# Editing an antibody Fv against acetone carboxylase

The target is acetone carboxylase from Micromonosporaceae, possibly a single domain of it: MVEELSPQCSAKGCRASAAWQLLWNNPKLHDPQYRKTWLACADHRVSLGAFLEARSFLREVTPFVSADDASIS

The starting Fv, numbered sequentially along each chain: VH: QVQLVQSGAEVKKPGSSVKVSCKASGGTFSDVVYSWVRQAPGQGLEWMGGIFPRSGKINYAQKFQGRVTITADESTSTAYMELSSLRSEDTAVYYCAREPDESTSPGAAMAVWGQGTLVTVSS VL: AIRMTQSPSSVSASVGDRVTITCRASQGIDDDLAWYQQKPGRAPKLLISTADDLESGVPSRFSGGGSGRGFTLTISSLQLEDFATYYCQQTDDVPFTFGQGTKVEIK

Predicted structure:
């Protein structure tokens, strides 16, 4: 039996389940290929993405695949 | 909880060098930026530079370019700052600091600070 | 380098007063601004990041505002433990420069 913790949105104080991955780096501090990951619920995808985009930190936004979806094949 | 513990106070002569250590515990070491900030007696804070230990990427304030060397040792979770060709105006408290572990603050804000290391340069 | 200018240089106030400190950047820095409190003989303490994001454990009487070039730190009701020097720092571009500081003195 596999039991996984439900990853949560990275927005401060948000406890919603993640639906999106936002891959980012700060080019002033990190190598160009380094990626940090923020997780976002559907409600916070746009606001977290806009925060990173305004700073030119955002690199990729992809759907977050949960363990529940891992059985699809 | 993250803690930064710095090496002890030093008294140096003009023209010499000083190397201050900053040992991290209680959190990740490699995936956060460590910065060095100094404060001369009665003066404000001055950012000197910083390092991202995972890659070794370093930034220096131009004022210190050529005299400061910032390094990190992942095996000991320790950051270092070395300042060479010391002058009396380099007398200051030298702080190390780092960004928080939380991913909600992606900038260079410094949430965790070491206790400071007094470096006195005198003849 | 981006210059950061704080005002006032010092302020004397009574317990319960509202105190506002301003910080101006020499160029736009979006909301990439942090505020620190430093008491004598102590390391600085981060109060606010990204202009208005209050750090965990910091009392709610502290708040930040502004964007672009102009920023404020407000203490809504000054307490005795708020005697300290306050610094802003831009976190937009290296070197991550500080303002010169504002000393808050309790009358």
């Amino acid at each position: 039996m596999v039991e996984e913790l439900s990853p949560q949105c990275s927005a401060k104080g948000c406890r919603a389940s993640a639906a999106w991955q936002l891959l980012w780096n700060n080019p002033k501090l990190h190598d160009p290929q380094y990626r940090k990951t923020w997780l976002a619920c559907a409600d916070h995808r746009v606001s977290l993405g806009a925060f990173l985009e305004a700073r030119s930190f955002l690199r990729e936004v992809t759907p977050f695949v949960s363990a529940d979806d891992a059985s699809i094949s | 909880q993250v803690q930064l513990v710095q090496s002890g106070a030093e008294v140096k002569k003009p023209g010499s060098s000083v190397k201050v250590s900053c040992k991290a515990s209680g959190g990740t070491f490699s995936d956060v930026v460590y910065s060095w900030v100094r404060q001369a007696p009665g003066q404000g804070l001055e950012w000197m530079g910083g390092i991202f230990p995972r890659s070794g990427k370093i930034n220096y304030a131009q004022k210190f370019q050529g005299r400061v060397t910032i390094t990190a040792d992942e095996s000991t979770s320790t950051a270092y700052m070395e300042l060479s060709s010391l002058r009396s105006e380099d007398t200051a408290v030298y702080y190390c600091a780092r960004e928080p572990d939380e991913s909600t603050s992606p900038g260079a804000a410094m949430a965790v600070w070491g206790q400071g290391t007094l470096v006195t340069v005198s003849s | 380098a981006i210059r950061m200018t704080q005002s006032p240089s010092s302020v004397s106030a009574s317990v319960g007063d509202r105190v506002t400190i301003t910080c101006r950047a020499s160029q736009g820095i979006d909301d990439d601004l942090a505020w620190y409190q430093q008491k004598p003989g102590r390391a600085p303490k981060l109060l606010i990041s990204t202009a208005d994001d209050l750090e965990s454990g910091v009392p709610s009487r502290f708040s930040g505002g502004g964007s672009g070039r102009g920023f404020t730190l407000t203490i809504s009701s000054l307490q005795l433990e708020d005697f300290a020097t306050y610094y802003c720092q831009q976190t937009d571009d290296v070197p991550f420069t500080f303002g010169q500081g504002t000393k808050v003195e309790i009358k």

The structures and binding effects described here may be plausible, but all are computed and none is measured.

## 1. VH R54S, VL D93G and VL F96L

The first mutant combines VH R54S in CDR-H2 with VL D93G and F96L in CDR-L3, and predicted affinity falls. Originally, VH R54 rests against target Y34, VL D93 forms a salt bridge with target K28, and VL F96 touches target L29. Losing charge pairing and packing surface may hurt, but the mutant cannot be placed reliably, and no single edit can be blamed.

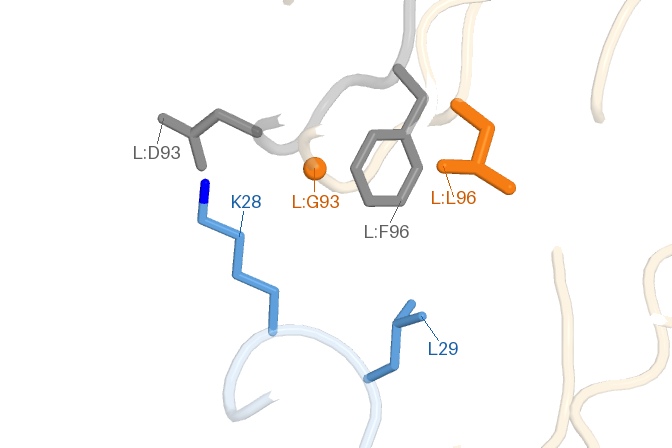
VL D93G and F96L near target K28 and L29, with old side chains gray, new ones orange and target residues blue. Throughout, dashed lines are the polar contacts of just the one model drawn; the discussion ignores those that don't recur across predictions.

## 2. VH K57T, VH N59Y and VL D53R

Together, VH K57T, VH N59Y and VL D53R are predicted to diminish binding. In CDR-H2, K57 hydrogen-bonds to the backbone of target P27 and H30, and N59 to that of target K28. In CDR-L2, D53 pairs with target K12, which arginine could repel. The mutant's pose is uncertain, so this explanation is tentative.

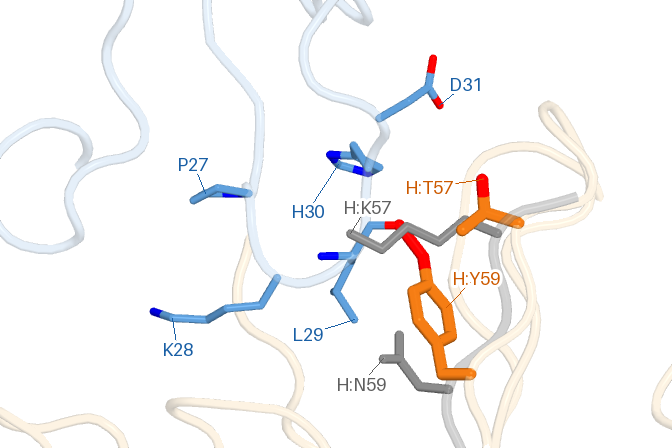
VH K57T and N59Y beside the target loop from P27 to D31.

## 3. VH F52N, VH S103G and VL L54Y

With VH F52N, VH S103G and VL L54Y, predicted affinity falls. VH F52 lies against target H30 and Y34, offering an aromatic face that asparagine lacks. VH S103 and VL L54 hydrogen-bond through their backbones to target W38 and K12, respectively. No dependable model shows which contacts survive.

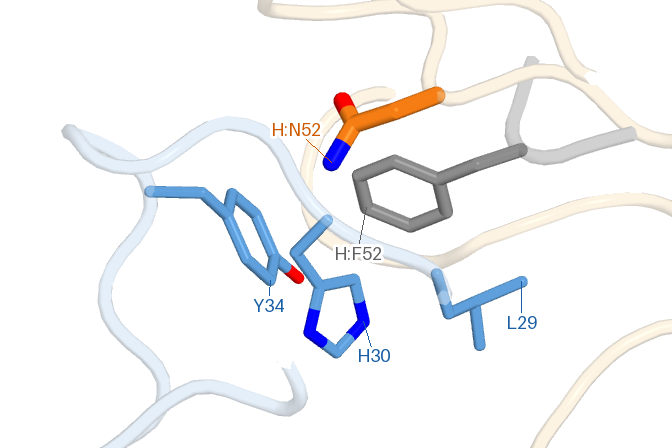
VH F52N with target L29, H30 and Y34.

## 4. VH R54K

VH R54K leaves predicted affinity about the same. Lysine lies against target Y34 as arginine does, suggesting that this contact does not need the guanidinium group. The starting design remains the running best.

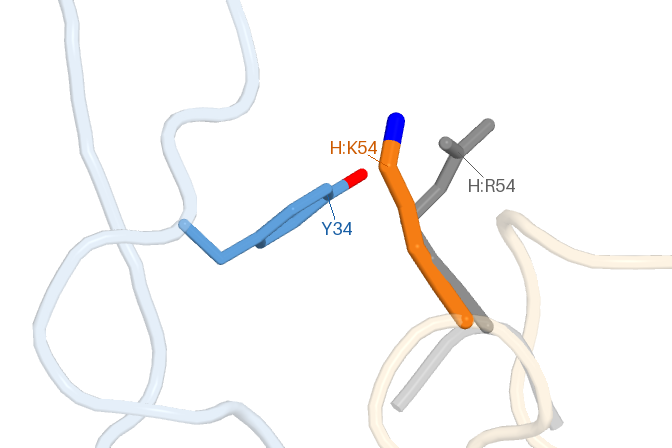
VH R54K beside target Y34.

## 5. VL T50S

The CDR-L2 edit VL T50S has little effect on predicted binding. Threonine grazes target F51 and R55, while the smaller serine grazes only F51. A backbone hydrogen bond appears from VL D92 to target K28 without evident benefit, and the edit is not kept.

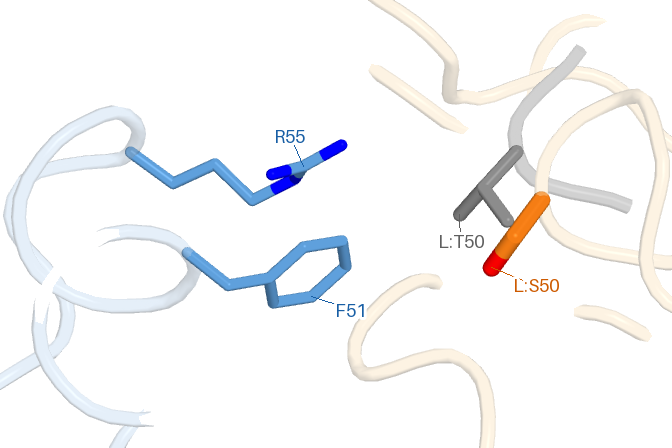
VL T50S near target F51 and R55.

## 6. VH D31L, F52L and S103M

Predicted affinity falls when VH D31L, F52L and S103M change all three heavy-chain CDRs. Beforehand, VH D31 and F52 both contact target Y34, and the backbones of VH D31 and S103 bond to target K36 and W38. The new hydrophobic side chains may fit this surface poorly, but the pose is too uncertain to tell.

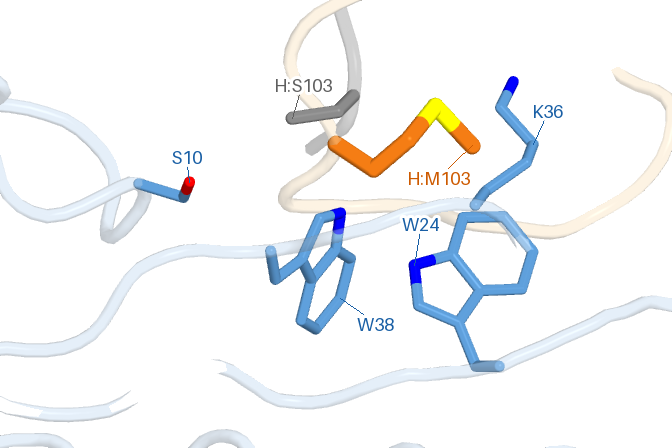
VH S103M with target S10, W24, K36 and W38.

## 7. VH V33Y, VH K57Q and VL D92Q

A mutant carrying VH V33Y, VH K57Q and VL D92Q roughly matches the running best in predicted affinity. VH Y33 preserves contact with target L29, and VL 92 remains marginal. VH Q57 loses lysine's hydrogen bonds and packing along the target loop, and VH N59 loses its bond too. Meanwhile, VH E99 gains a salt bridge to target K36, and VH A108 settles against target L29. Gains and losses may cancel, and none of these edits carries forward.

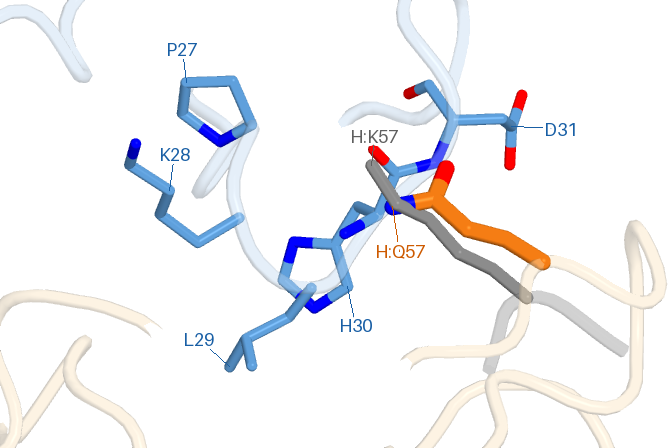
VH K57Q alongside target residues P27 to D31.

## 8. VH S55T

Predicted affinity holds steady with VH S55T. Threonine still touches target D31 but drops serine's hydrogen bond, while VH K57 trades its bond to target P27 for contact with target D31. Those bonds appear replaceable. The running best keeps serine.

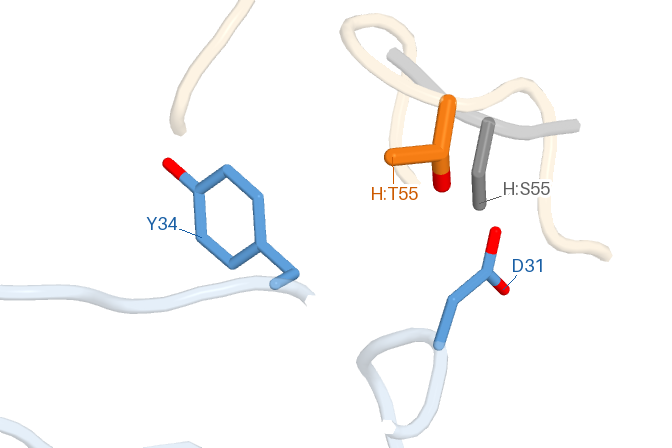
VH S55T near target D31 and Y34.

## 9. VL D31T

VL D31T, in CDR-L1, is predicted to boost binding. A salt bridge to R55, on a target helix, becomes a hydrogen bond. Because VL D32 already pairs with that arginine, a neutral hydroxyl may offer a polar partner with less charge crowding and a lower cost of shedding water. This mutant becomes the running best.

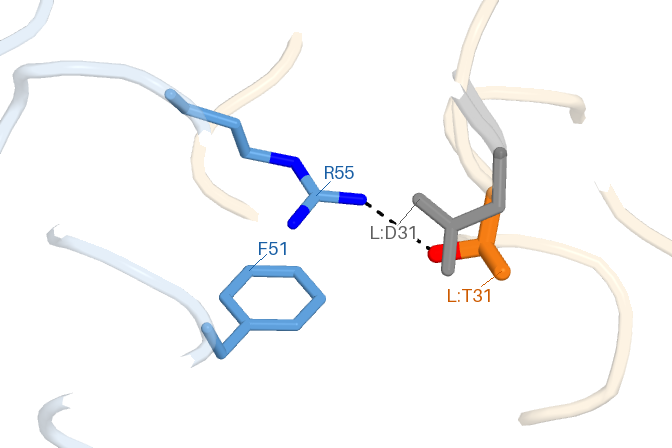
VL D31T with target F51 and R55.

## 10. VH R54L, VH G107S and VL D53S

Adding VH R54L, VH G107S and VL D53S is predicted to diminish binding. VH L54 still meets target Y34, but VH S107 loses glycine's faint contacts with target N26 and L29, and VL S53 gives up the salt bridge to target K12. The lost charge pair is a plausible cause, though it is not tested alone.

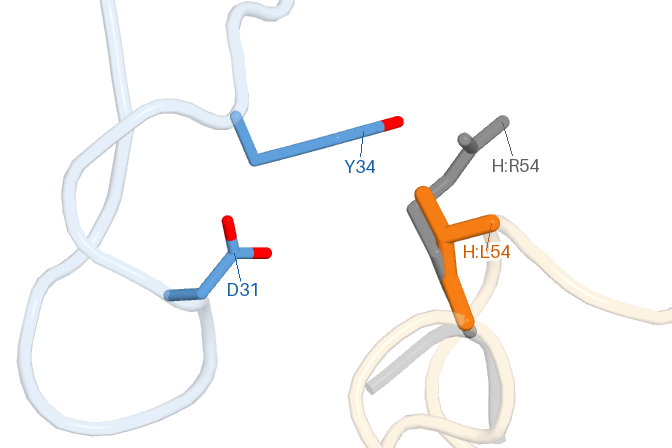
VH R54L beside target D31 and Y34.

## 11. VL D92F

VL D92F makes no appreciable difference to predicted affinity. Aspartate only brushes target K28, whereas phenylalanine hydrogen-bonds to it through the backbone, an interaction that needs no aromatic ring. The bond from VH S55 to target D31 also reappears. The edit is set aside.

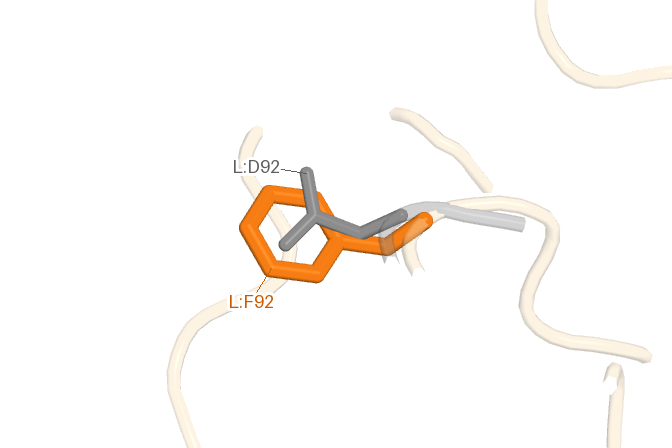
VL D92F, with no target residue close enough to draw.

## 12. VL L54T

After VL L54T, predicted binding is essentially unchanged. Both residues reach target K12 through a backbone hydrogen bond, which probably explains the tolerance. Leucine stays.

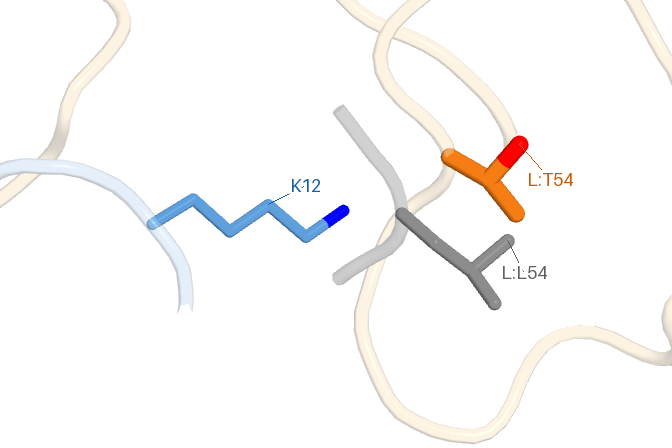
VL L54T near target K12.

## 13. VL D30Q

With VL D30Q in CDR-L1, predicted affinity rises. Aspartate scarcely reaches target R55, but glutamine rests against it. The extra methylene may supply the reach, and removing another charge may ease repulsion near VL D32. The running best now carries VL D30Q and D31T.

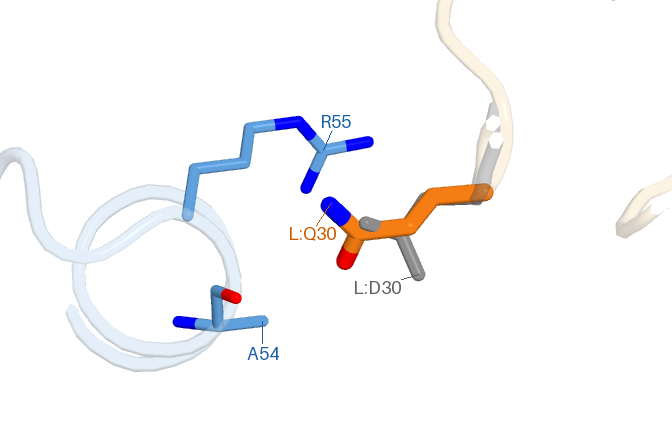
VL D30Q beside target A54 and R55.

## 14. VH P106A

VH P106A, in CDR-H3, is about neutral for predicted affinity. Proline nestles among target W24, W38, F51 and F57, with a backbone hydrogen bond to target N26. Alanine loses that bond and the W38 contact but retains the other aromatic partners, so a small nonpolar group seems sufficient. The running best is unchanged.

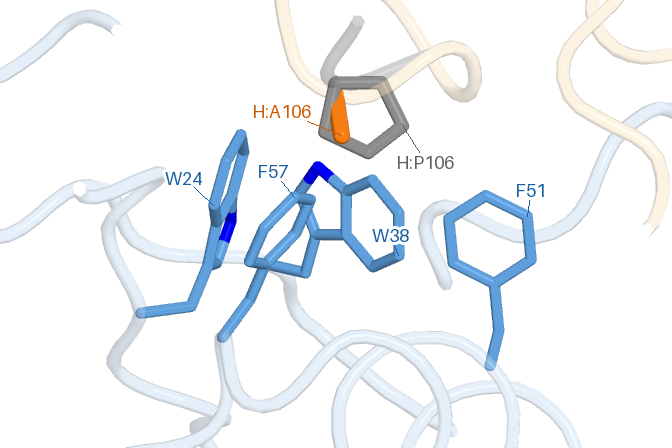
VH P106A among target W24, W38, F51 and F57.

## 15. VH T104A

Predicted affinity hardly moves with VH T104A. Threonine skims target S10 and W38, and alanine skims only W38. This CDR-H3 side chain appears to contribute little, and the edit is not adopted.

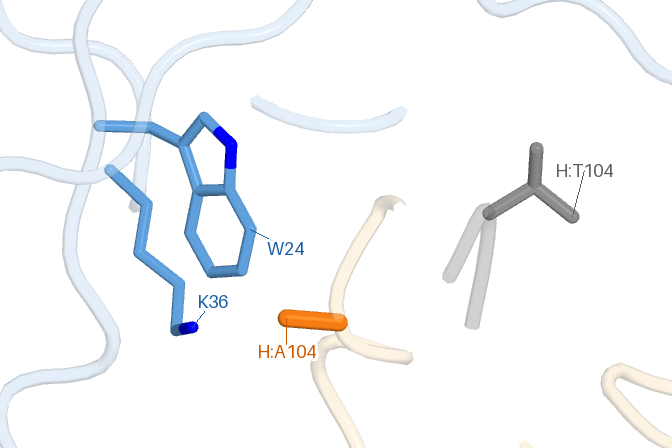
VH T104A near target W24 and K36, with the old binder overlaid on the new pose.

## 16. VH P106A, VH A108I and VL T91D

Combining VH P106A, VH A108I and VL T91D is predicted to boost binding. VH A106 keeps proline's contacts except the one with target F51. VH I108 presses against target L29, which alanine hardly reached, and neither residue at VL 91 makes steady target contact. Elsewhere, VH D31 gains a hydrogen bond to target Y34, and VH E99 a salt bridge to target K36.

Since P106A alone is neutral, fuller hydrophobic packing by isoleucine is an attractive explanation, but no mutant separates it from its companions. All three edits enter the running best.

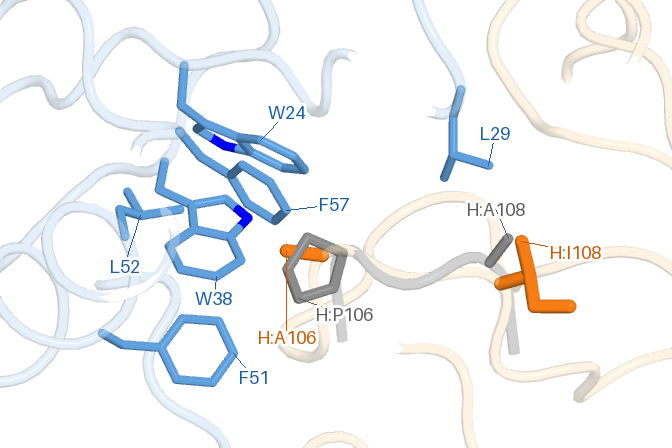
VH P106A and A108I with target W24, L29, W38, F51, L52 and F57.

## The final design and what the target favors

Mutant 16 is the overall best, carrying VH P106A and A108I with VL D30Q, D31T and T91D. Its predicted affinity is far above that of the starting design, and its interface is modelled with confidence.

Its sequence: VH: QVQLVQSGAEVKKPGSSVKVSCKASGGTFSDVVYSWVRQAPGQGLEWMGGIFPRSGKINYAQKFQGRVTITADESTSTAYMELSSLRSEDTAVYYCAREPDESTSAGIAMAVWGQGTLVTVSS VL: AIRMTQSPSSVSASVGDRVTITCRASQGIQTDLAWYQQKPGRAPKLLISTADDLESGVPSRFSGGGSGRGFTLTISSLQLEDFATYYCQQDDDVPFTFGQGTKVEIK

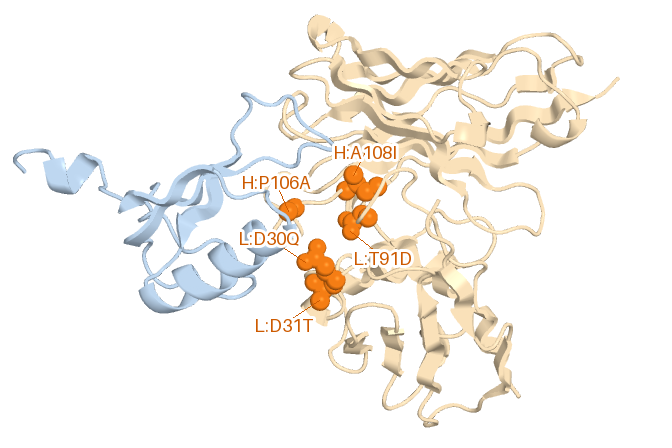
The final complex, with the target pale blue, the binder pale orange and side chains that differ from the start as orange spheres.

The predictions favor nonpolar contacts at two sites: a compact alanine or proline at VH 106 in the target's aromatic cluster, and hydrophobic side chains at VH 33, VH 108 and VL 96 around target L29. Target Y34 is served by VH D31, aromatic VH F52 and a long side chain, arginine or lysine, at VH 54.

Around target R55, they favor one acid, VL D32, with neutral polar neighbors at VL 30 and 31. Acids also meet the target's lysines: VL D93 pairs with K28, VH E99 with K36, and VL E55 with K12, which VL D53 now contacts without a salt bridge. Backbone hydrogen bonds from VH 103 and 106 help seat CDR-H3.

The predictions argue against crowding acids around target R55. Replacing VH F52 or removing the acids at VL 53 and 93 also looks risky, although that evidence comes only from mutants with several edits.